# Side-chain requirements for a nanobody against archaeal ribonuclease P protein component 2

A protein surface that mixes exposed nonpolar side chains with charged ones poses a double problem. A binder must fit the nonpolar parts closely enough to exclude water, yet leave each nearby charge either solvated or paired. The site considered here, a largely helical face of archaeal ribonuclease P protein component 2, is of this kind.

Target sequence: MNGTRPAKTRRRYVVFHVTSDGEFEYEEVSQSIWDMLLRLFGELGVSLMDLRLMEYDEQSGFGILRCTHKTVDAVHAGVSMISNIEGTPVLIDVKKITGSLRKARKVIGELKKQAT

Starting nanobody sequence: EVQLVESGGGLVQPGGSLTLSCAASGFTFSSNWMAWYRQAPGKKRELVAGIIADGFTNYMDSVKGRFTISRDNAKNSVYLQMNSLRAEDTAVYYCATTPGEDEDLVIVWGQGTLVTVSS

In silico complex, binder last:
């Protein structure tokens, strides 16, 4: 990394939910997300995303995915294209996009209350 | 210049059928994913169906079994076959992709084609 600093990027947090008859481990969800985004956008495209699965709750099916403000629309589209994890059918809904991890966690808390 | 041009929208009765087309140019079509989105008045734009380069497809739940996405790489075109149309399918339908030459992975949209399902 030599020379001029890259332009500042802003982080975005994608709150998503996995609906399925099965439950999945963090690593299975992470692998499925990375595999889909690589199929759609290639290694260069994914490298632009600053992508990280911040958390995933196996019992509730809620998770938080980090990316950048410039790539969040592509990430949203790609995550929505996932239709199975380890061969088991799933539906992945993006519930909200936030500018902070704290806000993303608050959103999950509210959604869990509505589900009870 | 990347261009997506939707066509095939119109007025149709409930239970009817309609085929949307999207002609693409200005990028390598065969190696790219393509999708249809829709936006009803006062609502957020939502993914309807997607197809990736290897032929894998996915659909939103409310259209599964009624809509079929397909592509023709020789014609640089993607299609949406819409059957058993309902009033809730009324929206402007947009074709979308990330053409791979954009440094920021910006989604490129067409101008949209209006589908109205009304008795």
């Amino acid at each position: 990394m030599n020379g001029t600093r890259p332009a500042k990027t802003r982080r975005r947090y994608v709150v998503f939910h996995v609906t399925s008859d099965g439950e999945f481990e963090y690593e299975e969800v992470s692998q499925s997300i990375w595999d889909m985004l690589l199929r759609l956008f290639g290694e260069l495209g994914v490298s632009l995303m600053d992508l990280r699965l911040m958390e995933y709750d196996e019992q509730s099916g809620f998770g938080i995915l980090r990316c950048t403000h410039k790539t969040v629309d592509a990430v949203h589209a790609g995550v929505s294209m996932i239709s199975n994890i380890e061969g088991t059918p799933v539906l992945i809904d993006v519930k909200k996009i936030t500018g902070s991890l704290r806000k993303a966690r608050k959103v999950i808390g509210e959604l869990k209350k509505q589900a009870t | 210049e990347v261009q997506l041009v939707e066509s095939g929208g119109g007025l149709v009765q409930p239970g009817g059928s309609l085929t949307l087309s999207c002609a693409a140019s200005g990028f390598t079509f065969s190696s790219n994913w393509m999708a249809w989105y829709r936006q009803a008045p006062g609502k957020k734009r939502e993914l309807v169906a997607g197809i990736i380069a290897d032929g894998f497809t996915n659909y939103m739940d409310s259209v599964k079994g009624r809509f079929t996405i397909s592509r023709d790489n020789a014609k640089n075109s993607v299609y949406l076959q819409m059957n058993s149309l309902r009033a809730e399918d009324t929206a402007v339908y947009y074709c979308a992709t990330t053409p791979g030459e954009d440094e920021d992975l910006v989604i490129v949209w067409g101008q949209g084609t209006l589908v109205t399902v009304s008795s």

All structures here are computed, and every effect on binding is a prediction drawn from them rather than a measurement. Residues are numbered sequentially along each chain, without an antibody numbering scheme. Each round mutates the best design so far, the incumbent, and is judged against it. The first incumbent is the starting nanobody, which cannot be placed reliably on the target.

## 1. I52W and D104Y

Combining I52W in CDR2 with D104Y in CDR3 gives a variant that ranks worse. Both mutations add aromatic bulk, and the second removes a negative charge. With no dependable complex before or after, contacts cannot explain the decline, and the starting design stays.

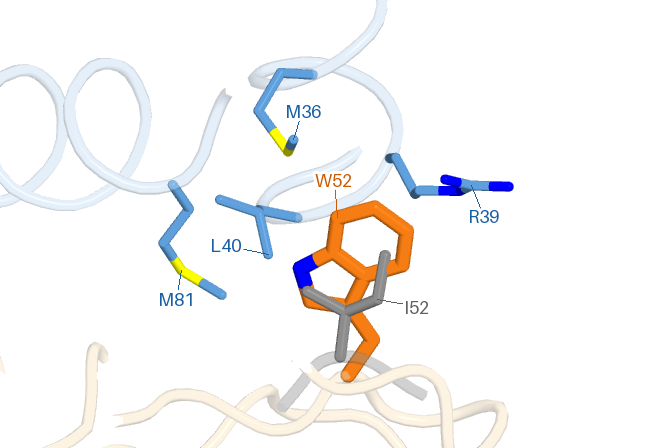
The I52W site, with the old side chain gray, the new one orange, and target M36, R39, L40 and M81 blue. Here and below, any dashes link polar atoms that lie close in one sampled model; only those that persist from model to model count as bonds in the text.

## 2. N58V

With N58V in CDR2, predicted affinity decreases. A polar amide gives way to a branched hydrocarbon, but the nanobody's position remains uncertain, so no particular interaction can be held responsible. N58 is retained.

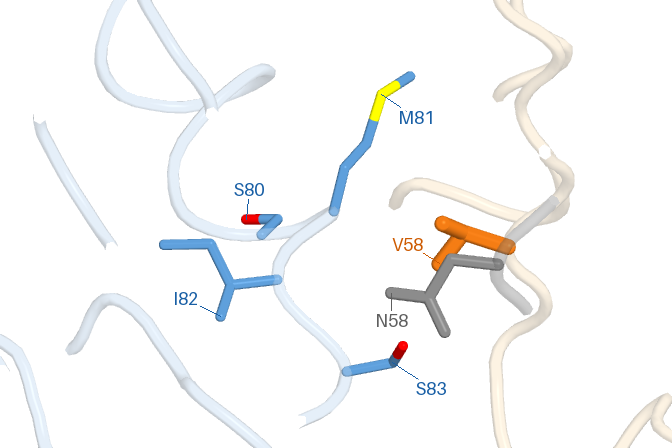
N58V beside target S80, M81, I82 and S83.

## 3. T98F

The CDR3 mutation T98F ranks better and gives a new incumbent. The nanobody now adopts a well-defined position, with F98 against target F41, D73, A74 and A77. The small side chains of the two alanines plausibly leave a hollow beside F41, which a phenyl ring can fill and the short, polar threonine cannot.

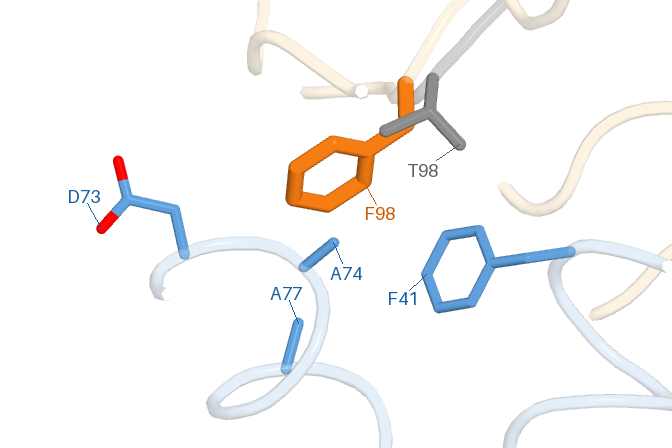
T98F among target F41, D73, A74 and A77.

## 4. F98M

At the same position, F98M is predicted to be severely damaging. The arrangement that held the ring against target F41 and the alanines gives way to an uncertain one. Methionine is nonpolar but slender and flexible, which suggests that shape matters here as well as hydrophobicity. F98 stays.

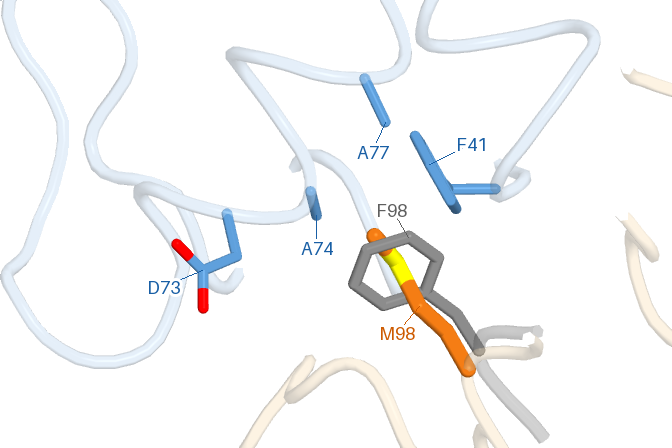
F98M with target F41, D73, A74 and A77.

## 5. N58L

N58L in CDR2 ranks far worse and is discarded. In the incumbent, N58 rests against target M81 and hydrogen-bonds to the backbone of S80 and M81, whereas the variant has no reliable placement. Leucine, like valine earlier, cannot form side-chain hydrogen bonds, so the amide is probably what suits this position.

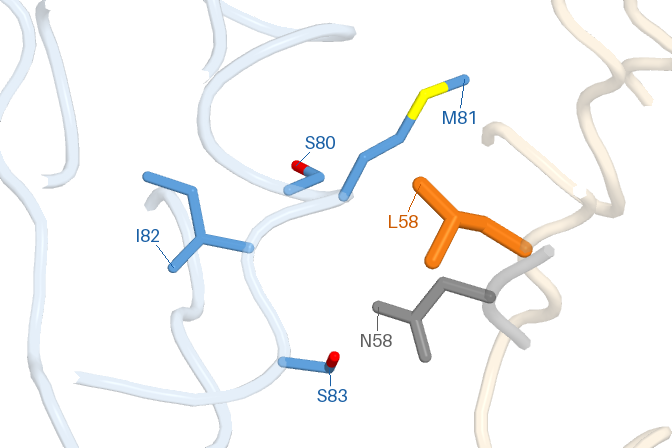
N58L next to target S80, M81, I82 and S83.

## 6. I52Q

The CDR2 mutation I52Q sharply decreases predicted affinity. I52 lies against target R39 and L40, and with glutamine the complex is no longer well defined. A polar amide is probably a poor partner for leucine and the hydrocarbon stem of arginine. The incumbent is unchanged.

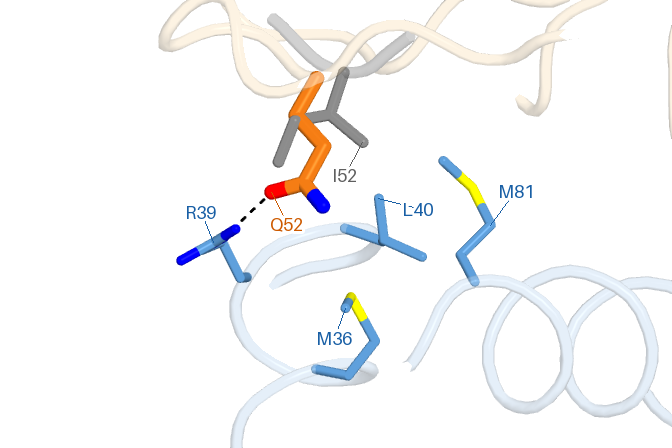
I52Q near target M36, R39, L40 and M81.

## 7. I52W

Tested alone, now with F98 present, I52W ranks far worse and is set aside. No trustworthy interface replaces the one in which isoleucine met target R39 and L40. Tryptophan is largely nonpolar, so its likelier fault is that the indole needs more room than this position offers.

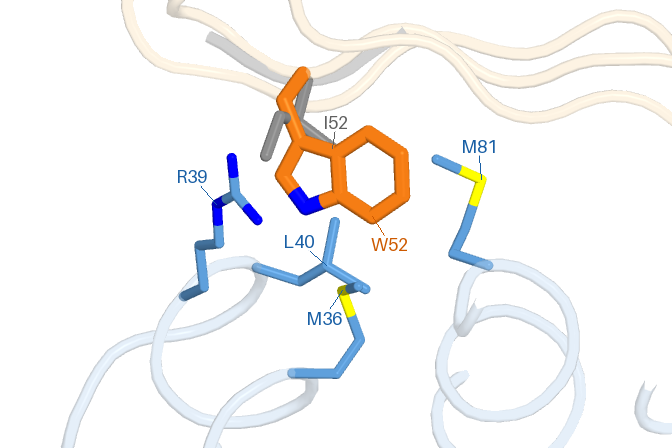
The I52W variant laid onto the earlier design's pose, with target M36, R39, L40 and M81.

## 8. F98Y and E103D

Together, the CDR3 mutations F98Y and E103D are predicted to be highly damaging. In the incumbent, which stands, F98 sits among target F41, D73, A74 and A77, while E103 only grazes L48. The variant cannot be positioned with confidence. A hydroxyl forced into a snug hollow is a plausible cause, although the shorter acid may also contribute.

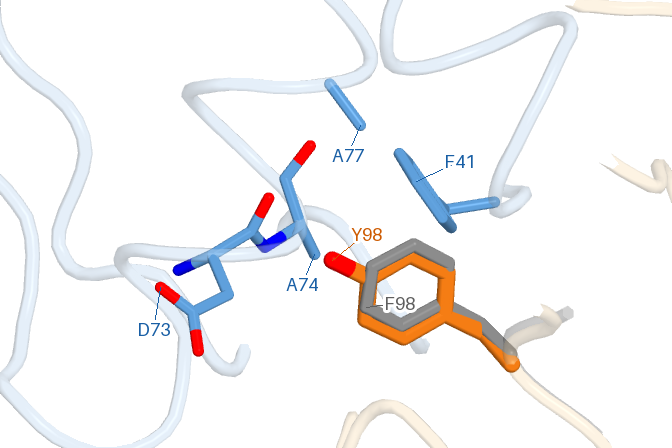
F98Y among target F41, D73, A74 and A77.

## 9. G50I and F98V

Pairing G50I in CDR2 with F98V in CDR3 ranks far worse, and neither is kept. Isoleucine adds bulk where glycine just reaches target M81, and valine replaces the ring beside target F41 with a much shorter group. Crowding, an unfilled hollow or both could explain why the modelled complex becomes uncertain.

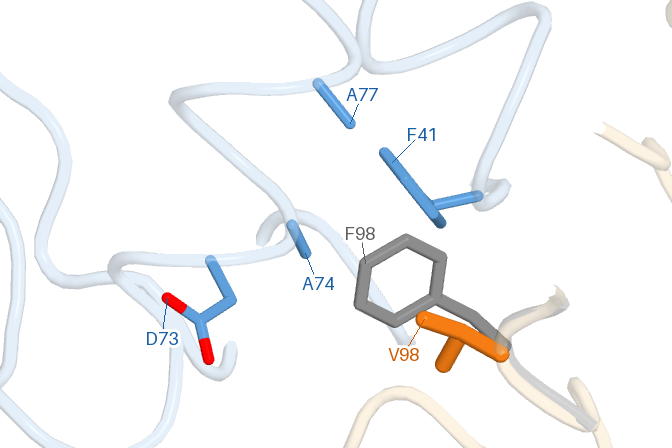
F98V, with the variant superposed on the earlier design's pose, beside target F41, D73, A74 and A77.

## 10. F98Y and D104F

When F98Y is combined with D104F, also in CDR3, predicted affinity decreases steeply. Besides altering the ring next to target F41, the pair removes the carboxylate that forms a salt bridge with target K70, and no dependable placement remains. Suspicion again falls on tyrosine, but its effect is not isolated. Both mutations are dropped.

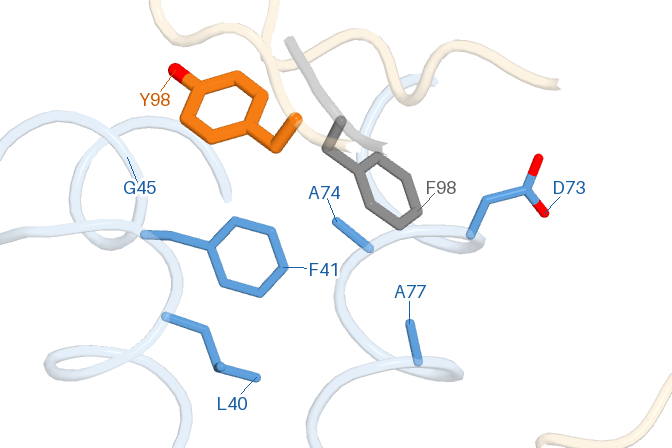
F98Y with target L40, F41, G45, D73, A74 and A77.

## 11. W33F

W33F in CDR1 ranks far better and joins F98 in the incumbent. Tryptophan contacts target L40 and A77; phenylalanine keeps both and also reaches M81. The smaller ring, which lacks the polar indole NH, may settle more comfortably on this nonpolar patch. The gain comes even though binder L105 loses contact with target M49 and T71.

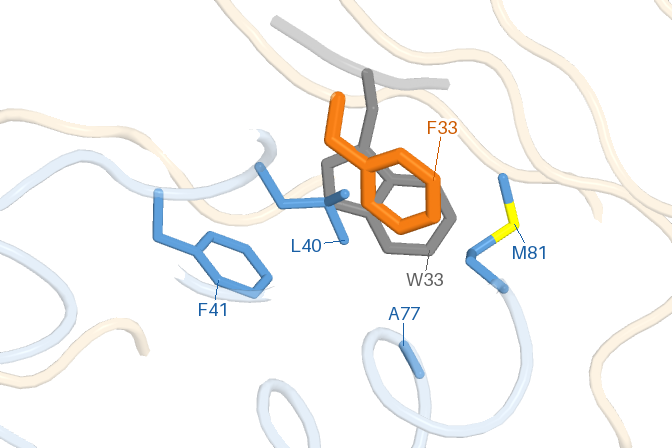
W33F beside target L40, F41, A77 and M81.

## 12. F98V and I107K

The CDR3 pair F98V and I107K is predicted to be severely damaging and is not adopted. Both F98 and I107 contact target D73 in the incumbent. Lysine could in principle pair with that acid, but the variant yields no credible complex. The result fits a need for phenylalanine at 98 without excluding a cost from the new charge.

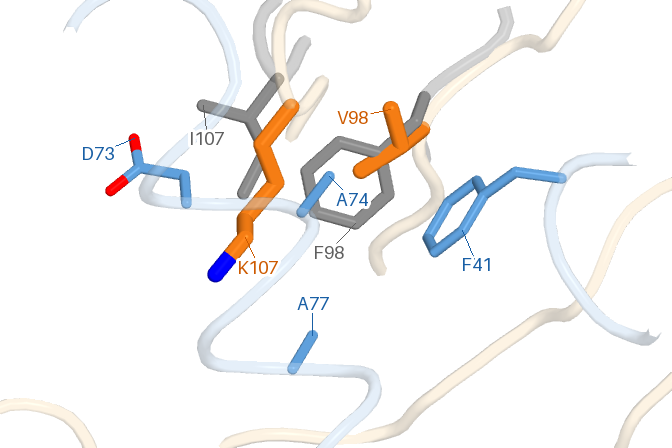
F98V and I107K with target F41, D73, A74 and A77.

## 13. G100I

G100I in CDR3 is predicted to be tolerated, with essentially no change in rank. Glycine has no stable target partner, whereas isoleucine meets target L44. Elsewhere, binder F33 gains target F41 and binder I52 loses target M81. These shifts may offset one another, and the incumbent keeps its glycine.

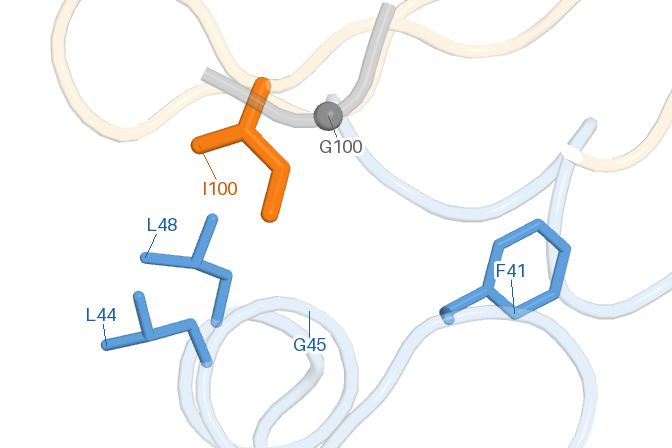
G100I near target F41, L44, G45 and L48.

## 14. I52A and G100I

With I52A in CDR2 and G100I in CDR3, predicted affinity increases, and both are carried forward. I52 lay against target R39, L40 and M81, whereas alanine merely brushes L40. I100 now spans target L44 and L48, and binder F33 again gains target F41.

Since G100I alone is neutral, alanine appears to help in its presence, perhaps by letting the nanobody settle so that I100 reaches further. Whether I52A would help on its own is untested.

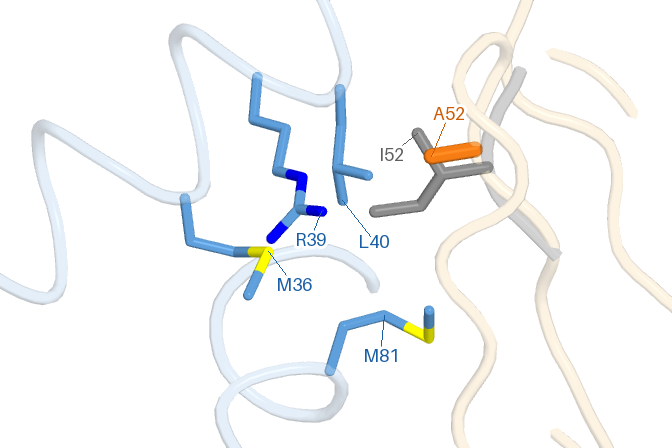
I52A beside target M36, R39, L40 and M81.

## 15. T57V

T57V in CDR2 ranks about level with the incumbent, which is retained. Threonine and valine are similar in shape, and each makes only glancing contact with target M81. Exchanging a hydroxyl for a methyl group probably matters little at so marginal a position.

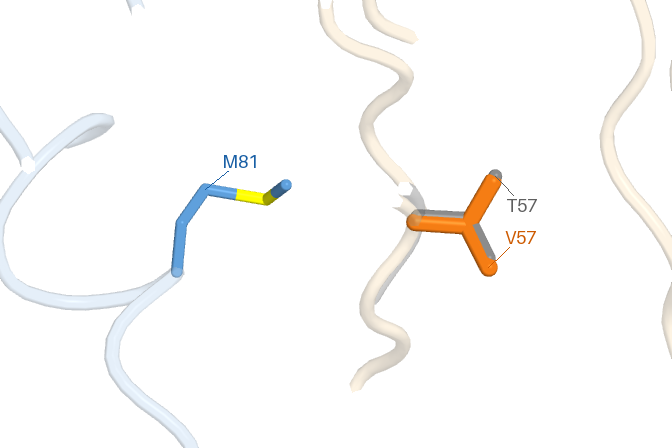
T57V next to target M81.

## 16. D104E

The CDR3 mutation D104E leaves predicted affinity about the same. Glutamate, like aspartate, lies against target K70 and forms a salt bridge with it. The flexible lysine presumably accommodates the extra methylene group. D104 stays.

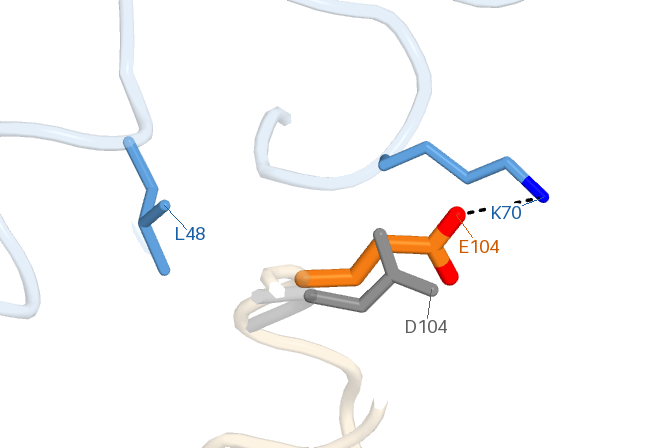
D104E with target L48 and K70.

## 17. L105Y

L105Y in CDR3 ranks worse, so leucine remains. Tyrosine preserves the contacts with target F41, G45 and A74, adds M49 and T71, and hydrogen-bonds to the G45 backbone. Binder I107, however, loses target D73. The added contacts do not explain the decline, although the larger ring may displace the neighbouring part of the loop.

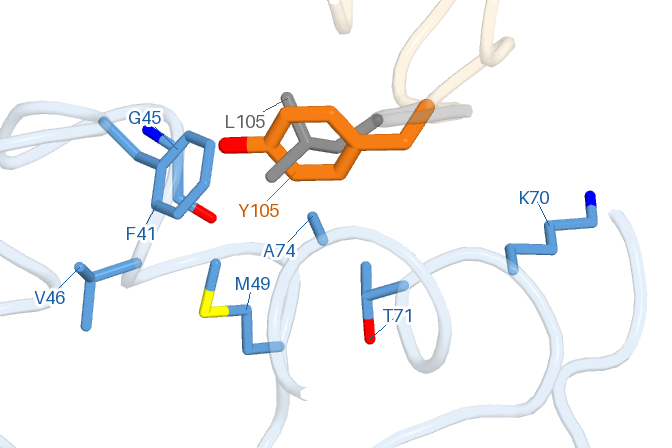
L105Y among target F41, G45, M49, T71 and A74.

## 18. D104Q and V106W

D104Q and V106W, both in CDR3, are predicted to be tolerated together, without displacing the incumbent. Both positions still contact target K70, but the salt bridge disappears. Binder L105 gains a backbone-to-backbone hydrogen bond with K70 and a contact with target T71. Either these gains compensate, or the salt bridge contributes little.

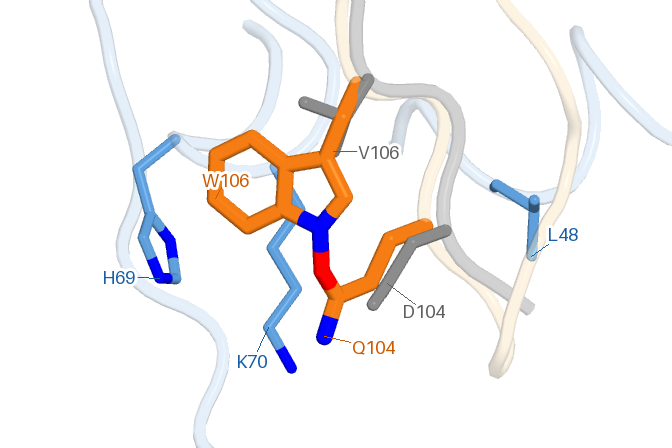
D104Q and V106W near target L48, H69 and K70.

## 19. E103R

Reversing a CDR3 charge with E103R makes no appreciable difference to the rank, and E103 is kept. Either side chain only skims target L48, which suggests that the charge faces mostly into solvent.

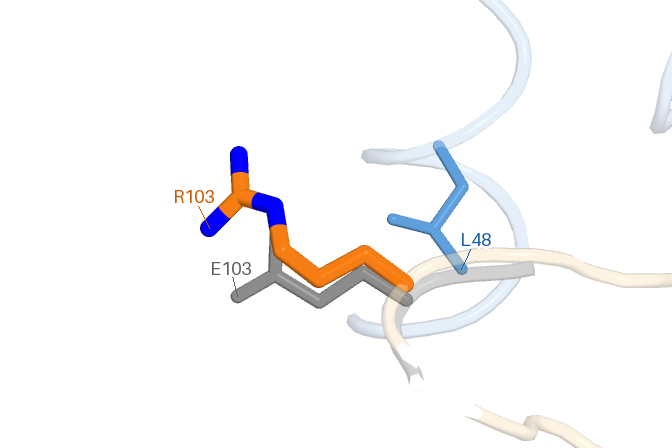
E103R beside target L48.

## The preferred design and what the predictions favor

The best design overall is the incumbent from round 14, carrying W33F, I52A, T98F and G100I. It ranks far better than the start, and its interface is predicted with confidence.

Final nanobody sequence: EVQLVESGGGLVQPGGSLTLSCAASGFTFSSNFMAWYRQAPGKKRELVAGIAADGFTNYMDSVKGRFTISRDNAKNSVYLQMNSLRAEDTAVYYCATFPIEDEDLVIVWGQGTLVTVSS

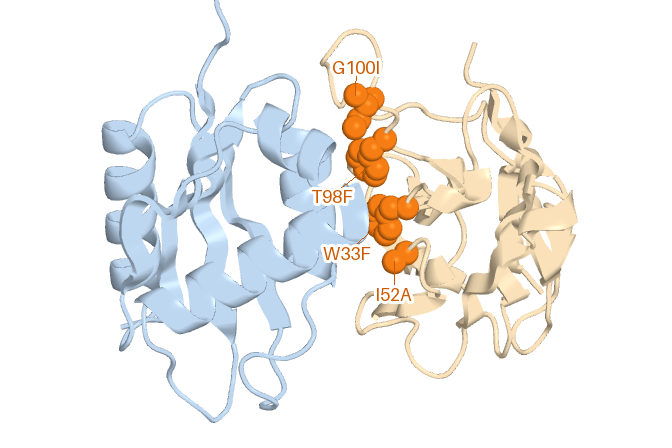
The whole final complex, with the target pale blue, the binder pale orange and the side chains that differ from the start as orange spheres.

The predictions favor a nonpolar core built on two binder phenylalanines: F98 against target F41, D73, A74 and A77, and F33 against target L40, F41 and M81. Aliphatic side chains extend this core, with binder L105 over target F41, G45 and A74, and binder I100, accompanied by a small alanine at 52, over target L44 and L48.

Around the core, the predictions favor a hydrogen-bonding amide at binder position 58 for the backbone of target M81. Binder D54 and D104 pair with target R39 and K70 respectively, although position 104 also accepts glutamate, or glutamine alongside V106W. Binder F56 covers target M36, R39 and M81, while binder D61, V106 and I107 meet target L91, K70 and D73 respectively; none of these is tested by a single mutation. Positions 57 and 103 appear permissive.

The changes to avoid, on these predictions, are replacing the phenyl ring at 98, making 58 aliphatic, placing glutamine or tryptophan at 52, and using tryptophan at 33 or tyrosine at 105. This surface appears to reward side chains of matching size and polarity more than it rewards added contacts.